The surface our binder covers is mostly helical: a patch of leucines edged by polar and charged side chains, with a short loop alongside. It belongs to an excisionase family DNA-binding protein from Rhodobacterales.

Here is the target: MSEMMLEPKDVAKRLSLSVRHVRSLLGDRRLRHVRVGRRFLVPESALNEFLDAHTVQALRNDHTDEEASDEQPSPIGRL

And here is the starting binder, a nanobody: DVQLQESGGGLVQAGGSLRLSCAASGSTDNIYMMGWWRQAPGKEREFVARIISTGSIRLADSVKGRFTISIDSAENTLALQMNRLKPEDTAVYYCFAFRGSFYWGQGTQVTVSS

The predicted pose of the binder on its target:
């Protein structure tokens, strides 16, 4: 099937994140995308890649990360 | 908030099968991803499998060919079919979901005897 391309607002809706958060991810190049003029277009596969990486980070046993400064999960090896 | 409840754990001989279930309740209308991770005593947490709302599946290399993940959309229930179980599969298995943030279940014990 052809790959769906999403705008930042569509990404925000799918992930239940704010549009501002999604724009930050795009600006920091943490979310793979294509630019067409001033617009960001995000392949659906890029969302899945991002969440797979984010899942690994969420399972890590770090004492601190940006999302949760008081508790952290145990580290998990590579997926 | 999303609430997750695992079931189906137990004791099984090596080579046997188990089917784990995870029921999601609460704000389930926009769960983008569900999956399983596990932790054996004295070991680090290990990713097992996940399924994306669009149907994309990923399994850890250690369970490929033996485990199958699926969702029963009618009941908002995630399942993990575990076949050809090995003693190294012994662990507490946890359900997780992503809906804006991660949510975790309480875990269900799986013990595989040799």
């Amino acid at each position: 099937m052809s790959e769906m391309m999403l705008e930042p607002k569509d990404v925000a809706k799918r992930l239940s994140l704010s549009v501002r958060h999604v724009r930050s991810l795009l600006g920091d190049r943490r979310l793979r995308h294509v630019r067409v003029g001033r617009r960001f277009l995000v392949p659906e596969s890029a969302l899945n890649e991002f969440l797979d990486a984010h899942t690994v980070q969420a399972l890590r046993n770090d004492h601190t990360d940006e999302e949760a400064s008081d508790e952290q999960p145990s580290p998990i090896g590579r997926l | 908030d999303v609430q997750l409840q695992e079931s189906g754990g137990g004791l099984v001989q090596a080579g046997g099968s188990l089917r784990l279930s995870c029921a999601a309740s609460g704000s389930t209308d926009n769960i983008y991803m569900m999956g399983w991770w596990r932790q054996a005593p004295g070991k680090e947490r290990e990713f097992v499998a996940r399924i994306i709302s669009t149907g994309s599946i990923r399994l850890a290399d250690s369970v490929k060919g033996r485990f199958t993940i699926s969702i029963d959309s009618a009941e908002n229930t995630l399942a993990l079919q575990m076949n050809r179980l090995k003693p190294e599969d012994t662990a507490v298995y946890y359900c997780f979901a992503f809906r804006g943030s991660f949510y975790w279940g309480q875990g269900t014990q799986v013990t595989v005897s040799s």

All the structures and binding effects we discuss are computed, and none is measured. Numbering runs sequentially along each chain rather than by an antibody scheme, and residues are the binder's unless I call them the target's.

At the start, Tyr32 in CDR1 and Phe98 in CDR3 both lie against target Leu15 and Leu51. Arg50 and Arg58 in CDR2 form salt bridges with target Asp52, and two framework tryptophans cover target Leu59.

We begin with Ile52Val in CDR2, and predicted affinity is higher. Valine rests against target Asn48 just as isoleucine does, but the binder shifts its pose. Perhaps the smaller side chain lets it settle more comfortably. We carry Val52 forward.

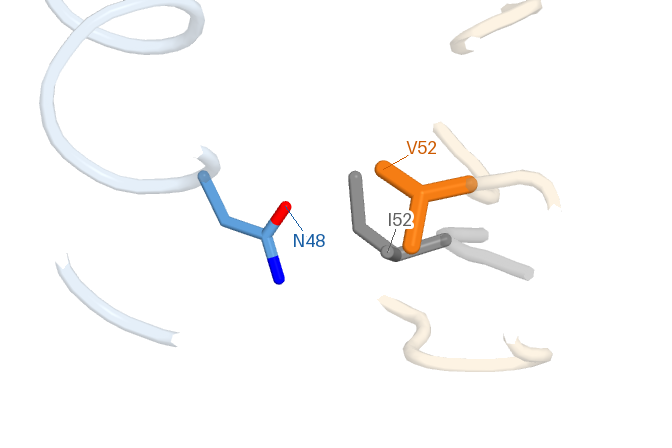
Ile52Val beside target Asn48, with the old side chain in gray, the new one in orange and the target's residues in blue. The close-ups each come from a single predicted structure, whose polar contacts are dashed; only those that persist from model to model count as bonds in the text.

Next comes Tyr32Leu in CDR1, which is predicted to be strongly deleterious relative to the best design so far. Tyrosine contacts target Arg14, Leu15, Leu47 and Leu51 and hydrogen-bonds to target Asn48. Leucine offers neither the broad ring nor the hydroxyl, which may be why the binder can no longer be placed reliably.

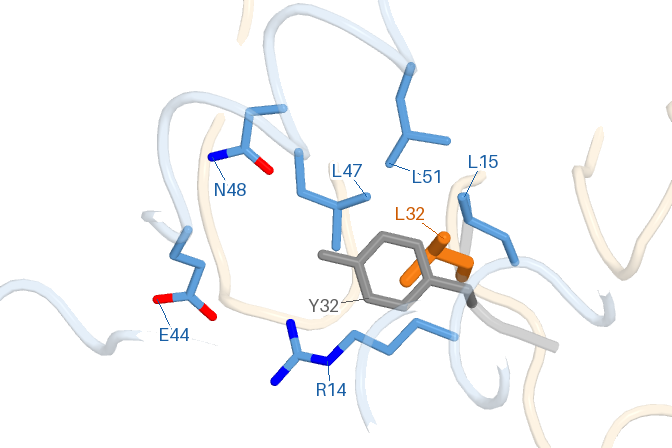
Tyr32Leu among target Arg14, Leu15, Asn48 and Leu51.

Combining Arg58Lys in CDR2 with Arg99Lys and Ser101Gly in CDR3 is predicted to be beneficial. Before and after, position 58 only grazes target Asp52, and position 99 target Leu15 and Ser16. Glycine gives up a faint contact with target Ile76. These contacts don't explain the gain, but all three substitutions join the best design so far.

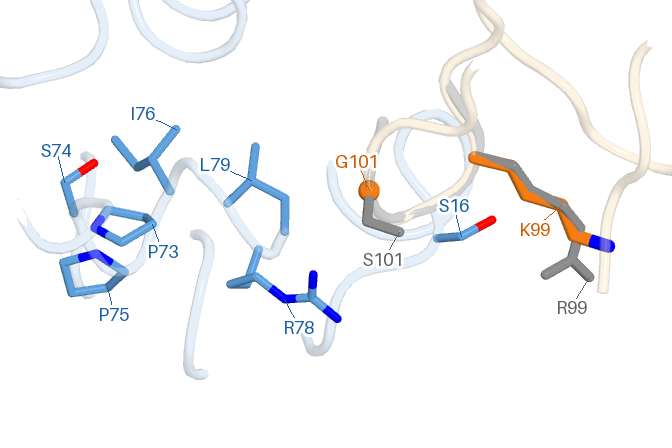
Ser101Gly and Arg99Lys with target Ser16, Ile76 and Leu79.

With Ser56Asn, Gly101Ser and Phe102Pro, predicted affinity is much lower, and no convincing complex emerges. Ser56 in CDR2 and Gly101 have little contact to lose, whereas Phe102 in CDR3 lies across target His54, Thr55 and Ala58. Proline removes that ring and constrains the backbone, making it the likeliest cause.

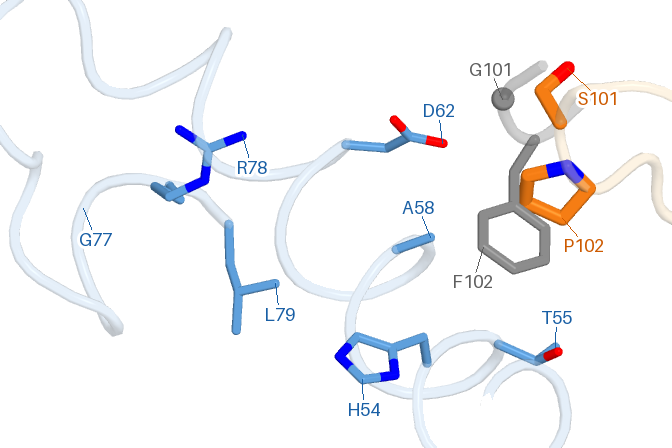
Phe102Pro and Gly101Ser with target His54, Thr55 and Ala58.

A variant carrying Phe98Tyr, Gly100Glu and Gly101Gln, all in CDR3, is predicted to be strongly deleterious. Its placement is uncertain, so we reason from the old contacts. Phe98 meets target Leu15, Leu51 and Leu79, and Gly100 makes a backbone-to-backbone hydrogen bond with target Leu15. Glycine allows backbone shapes that other residues resist, so replacing two may distort the loop.

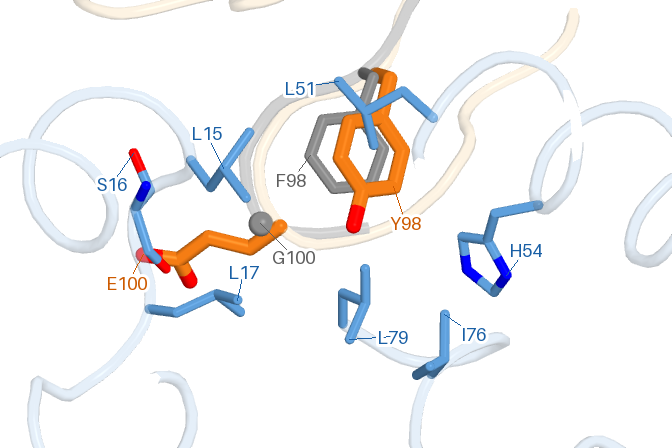
Phe98Tyr and Gly100Glu, laid onto the earlier design's pose, near target Leu15, Ser16 and Leu51.

Now take Val52Tyr with the reversions Lys99Arg and Gly101Ser: predicted affinity falls sharply. Where valine touches only target Asn48, tyrosine also reaches target Leu51 and Asp52 and adds hydrogen bonds. But the pose moves, and although framework Phe47 gains target Leu59, Thr54 loses its hydrogen bond to target Glu44. Accommodating the tyrosine may cost more than its contacts repay, though the reversions could contribute.

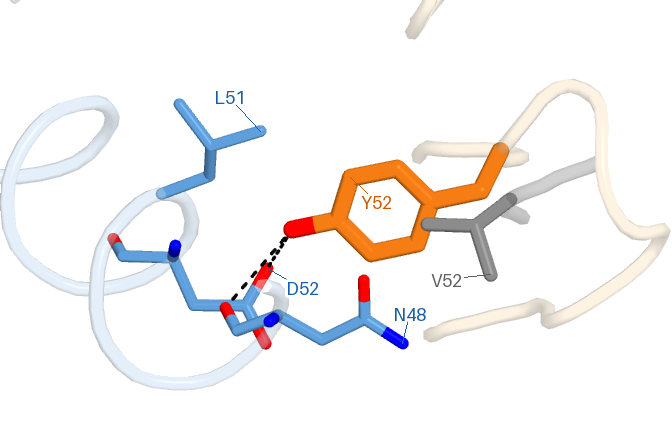
Val52Tyr beside target Asn48, Leu51 and Asp52.

Gly100Tyr on its own gives far lower predicted affinity. Glycine's backbone bond to target Leu15 gives way to a complex with no dependable arrangement. This single substitution suggests that so close an approach needs glycine's small size or its backbone freedom.

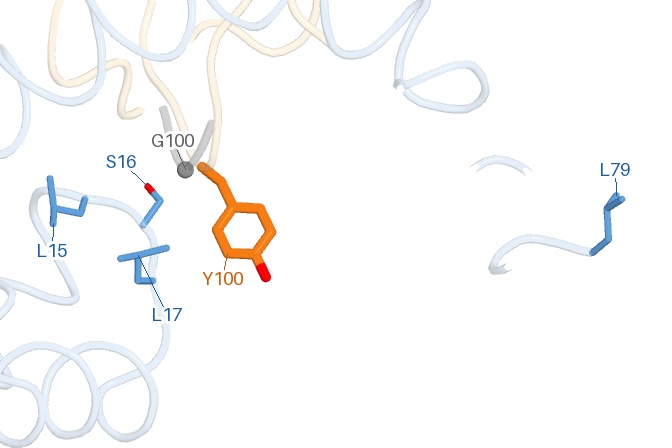
Gly100Tyr near target Leu15, Ser16 and Leu17.

Together, Tyr32Ile, Gly100Tyr and Phe102Met are predicted to be highly deleterious, and the binding mode is unresolved. The rings facing target Leu51 and His54 are both gone, but Gly100Tyr is damaging alone, so we cannot tell what those losses add.

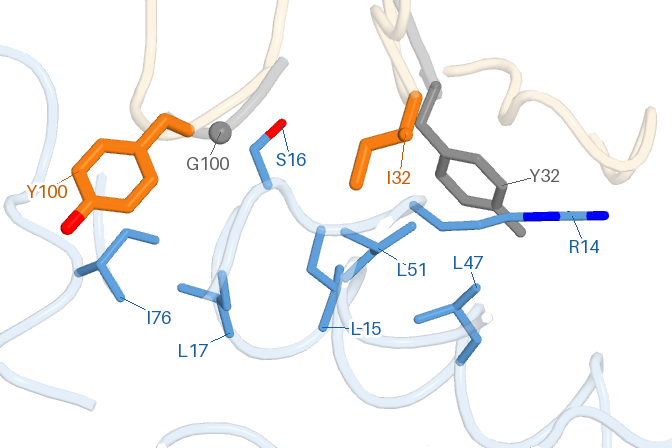
Tyr32Ile and Gly100Tyr with target Arg14, Leu15, Ser16 and Leu51.

For Tyr32Leu, Gly101Ser and Phe102Leu, predicted affinity is again much lower, with no trustworthy pose. Leucines replace the rings against target Leu15 and Thr55, keeping hydrophobic character but losing the flat faces. Tyr32Leu could account for this by itself.

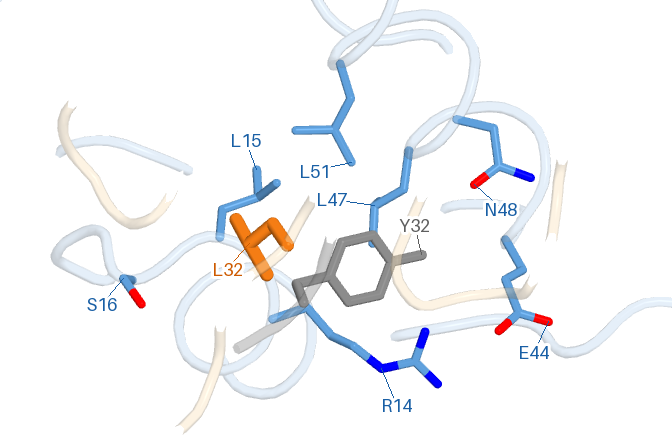
Tyr32Leu with target Arg14, Leu15, Leu47, Asn48 and Leu51.

The variant with Thr54Gly, Lys58Arg and Gly101Ser is predicted to be strongly deleterious. Arg58 forms a salt bridge with target Asp52, but glycine at 54, in CDR2, loses threonine's packing and hydrogen bond with target Glu44. In the framework, Arg45 loses its bond to the backbone of target Leu59, and Trp104 leaves target Ala58. The salt bridge apparently cannot offset these losses.

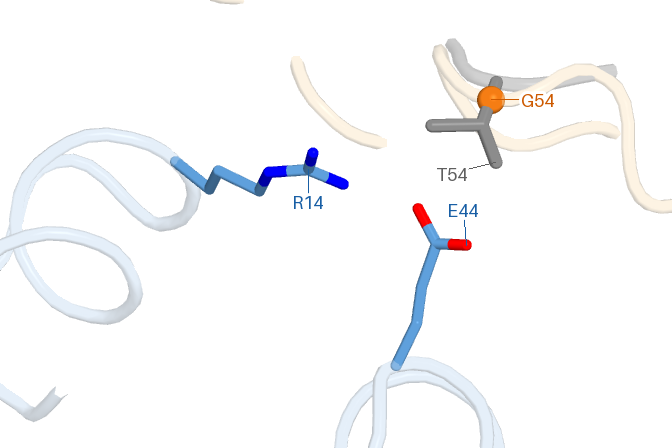
Thr54Gly with target Arg14 and Glu44.

When we make Met33Ile, Ser56Asn and Gly101Ser, predicted affinity drops steeply and the binder finds no clear seat. Of the original residues, only Met33 in CDR1 has a substantial contact, with target Leu51. Branched isoleucine may fit poorly where flexible methionine reaches, although the effect isn't isolated.

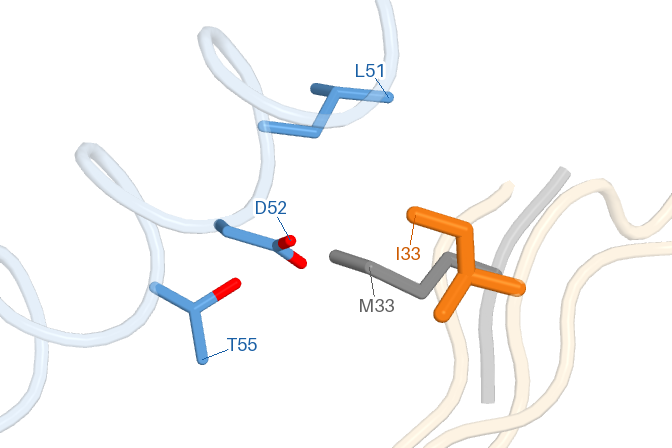
Met33Ile near target Leu51, Asp52 and Thr55.

Asn30Asp, Ser56Leu and Phe102Gly together leave predicted affinity far lower and the pose in doubt. Asn30 in CDR1 only brushes target Arg14 and Ser16, as Ser56 does target Asn48. Stripping the ring from position 102 seems the larger loss, since glycine has no side chain to cover the target helix.

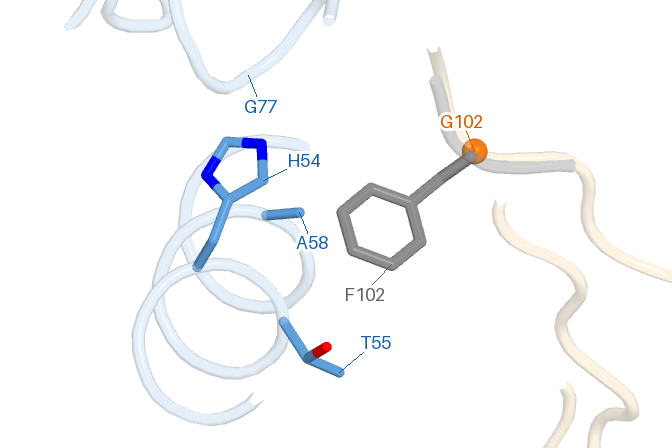
Phe102Gly, laid onto the earlier design's pose, with target His54, Thr55 and Ala58.

Within CDR3, the combination Lys99Tyr, Gly100Phe and Phe102Ser is predicted to be highly deleterious. No reliable complex is available, but plausibly the new bulk crowds the approach to target Leu15, while small, polar serine leaves target His54 and Ala58 exposed.

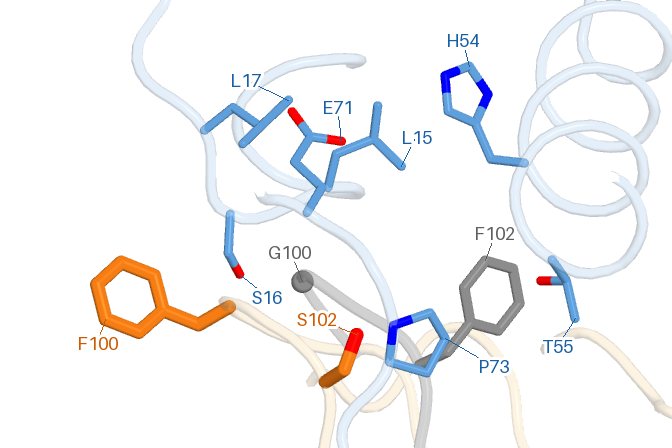
Phe102Ser and Gly100Phe with target Leu15, Ser16, His54 and Thr55.

With Val52Phe, Phe98Tyr and Phe102Tyr, predicted affinity is higher. Phe52 keeps target Asn48 and extends to target Leu51. Tyr98 holds target Leu15 and Leu51, though no longer target Leu79. Tyr102 preserves the ring's contacts and adds hydrogen bonds to the side chain and backbone of target Thr55.

The pose shifts, parting Tyr32 from target Leu47 and costing Arg45 its packing against target Leu59. Thr54's hydrogen bond to target Glu44 also goes, so that bond appears dispensable here. Added hydrophobic coverage and new polar bonds probably outweigh the losses, though no single substitution can take the credit. This becomes the best design so far.

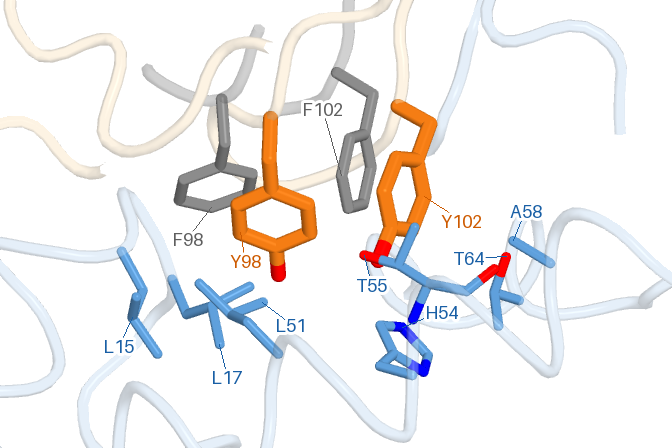
Phe102Tyr and Phe98Tyr with target Leu15, Leu51, His54, Thr55 and Ala58.

From there, Phe52Asp, Lys58Tyr and Gly100Leu give much lower predicted affinity and no well-defined pose. Aspartate removes the ring from target Leu51 and may be repelled by nearby target Asp52. Lys58 has little contact to lose, but leucine replaces the glycine bonded to target Leu15, offering another plausible cause.

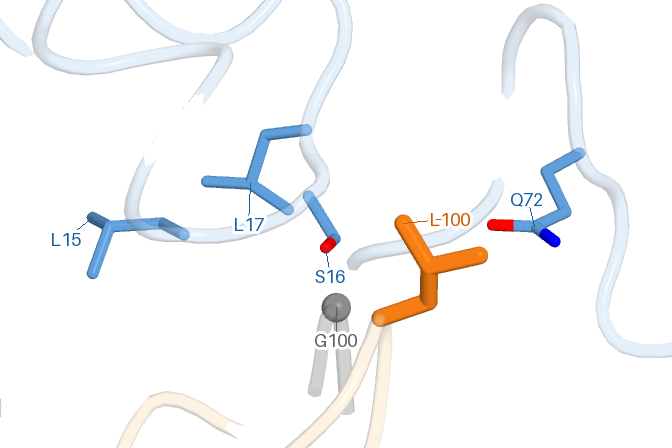
Gly100Leu, laid onto the earlier design's pose, near target Leu15, Ser16 and Leu17.

The combination Tyr32Phe, Arg50Met and Tyr98Met is predicted to be strongly deleterious, leaving the binder's position uncertain. It removes the hydroxyl that bonds to target Asn48, the charge that pairs with target Asp52, and a ring over target Leu15 and Leu51. Any of these could matter.

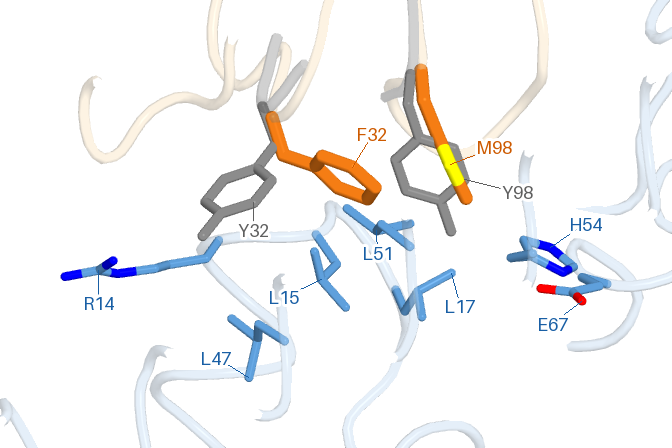
Tyr32Phe and Tyr98Met, laid onto the earlier design's pose, with target Arg14, Leu15 and Leu51.

With Tyr32Arg alone, predicted affinity is far lower. Arginine still touches target Leu51, but loses target Leu15 and the hydrogen bond to target Asn48, and brings its positive charge close to target Arg14. Tyr98 also slips off target Leu15. Repulsion and poorer packing probably act together.

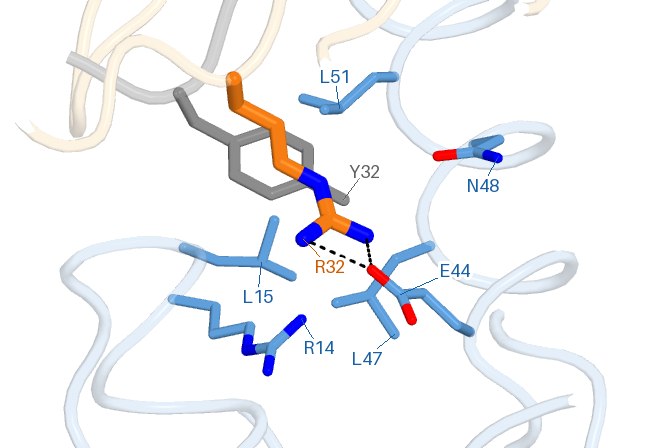
Tyr32Arg among target Arg14, Leu15, Asn48 and Leu51.

The best design overall therefore carries Ile52Phe, Arg58Lys, Phe98Tyr, Arg99Lys, Ser101Gly and Phe102Tyr. Its predicted affinity is much higher than the starting design's, and its interface is modelled with moderate confidence.

Here is its sequence: DVQLQESGGGLVQAGGSLRLSCAASGSTDNIYMMGWWRQAPGKEREFVARIFSTGSIKLADSVKGRFTISIDSAENTLALQMNRLKPEDTAVYYCFAYKGGYYWGQGTQVTVSS

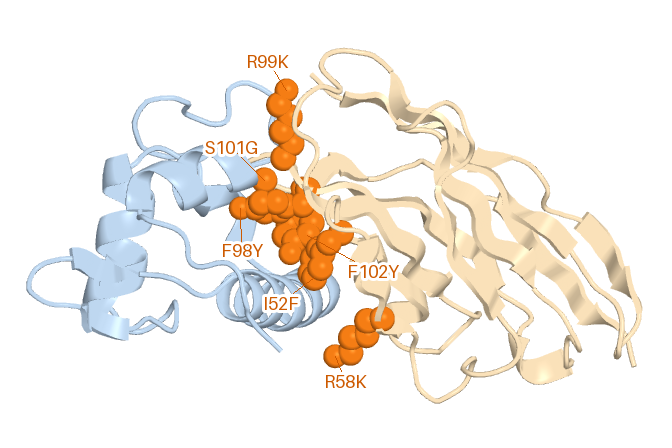
The whole final complex, with the target in pale blue, the binder in pale orange and side chains that differ from the start as orange spheres.

So what does this target want? The predictions favor aromatic rings over its leucine patch. Tyr32 and Tyr98 cover target Leu15 and Leu51, with Tyr32 also bonding to target Asn48, while Met33 and Phe52 add hydrophobic contact with target Leu51. Along the helix, they favor a ring at 102, where tyrosine can bond to target Thr55, and beside target Leu15 they favor glycine at 100. Arg50 supplies a positive partner for target Asp52, and Phe96, Trp37, Trp104 and Arg45 hold the stretch from target Thr55 to Leu59, although those four are never varied.

The predictions argue against leucine or a positive charge at 32 and against bulk at 100. Less directly, because the substitutions come in groups, they disfavor non-aromatic residues at 102, tyrosine or aspartate at 52, and glycine at 54. An extra hydrogen bond or salt bridge does not guarantee higher predicted affinity, so we have to weigh each against what the rest of the interface gives up.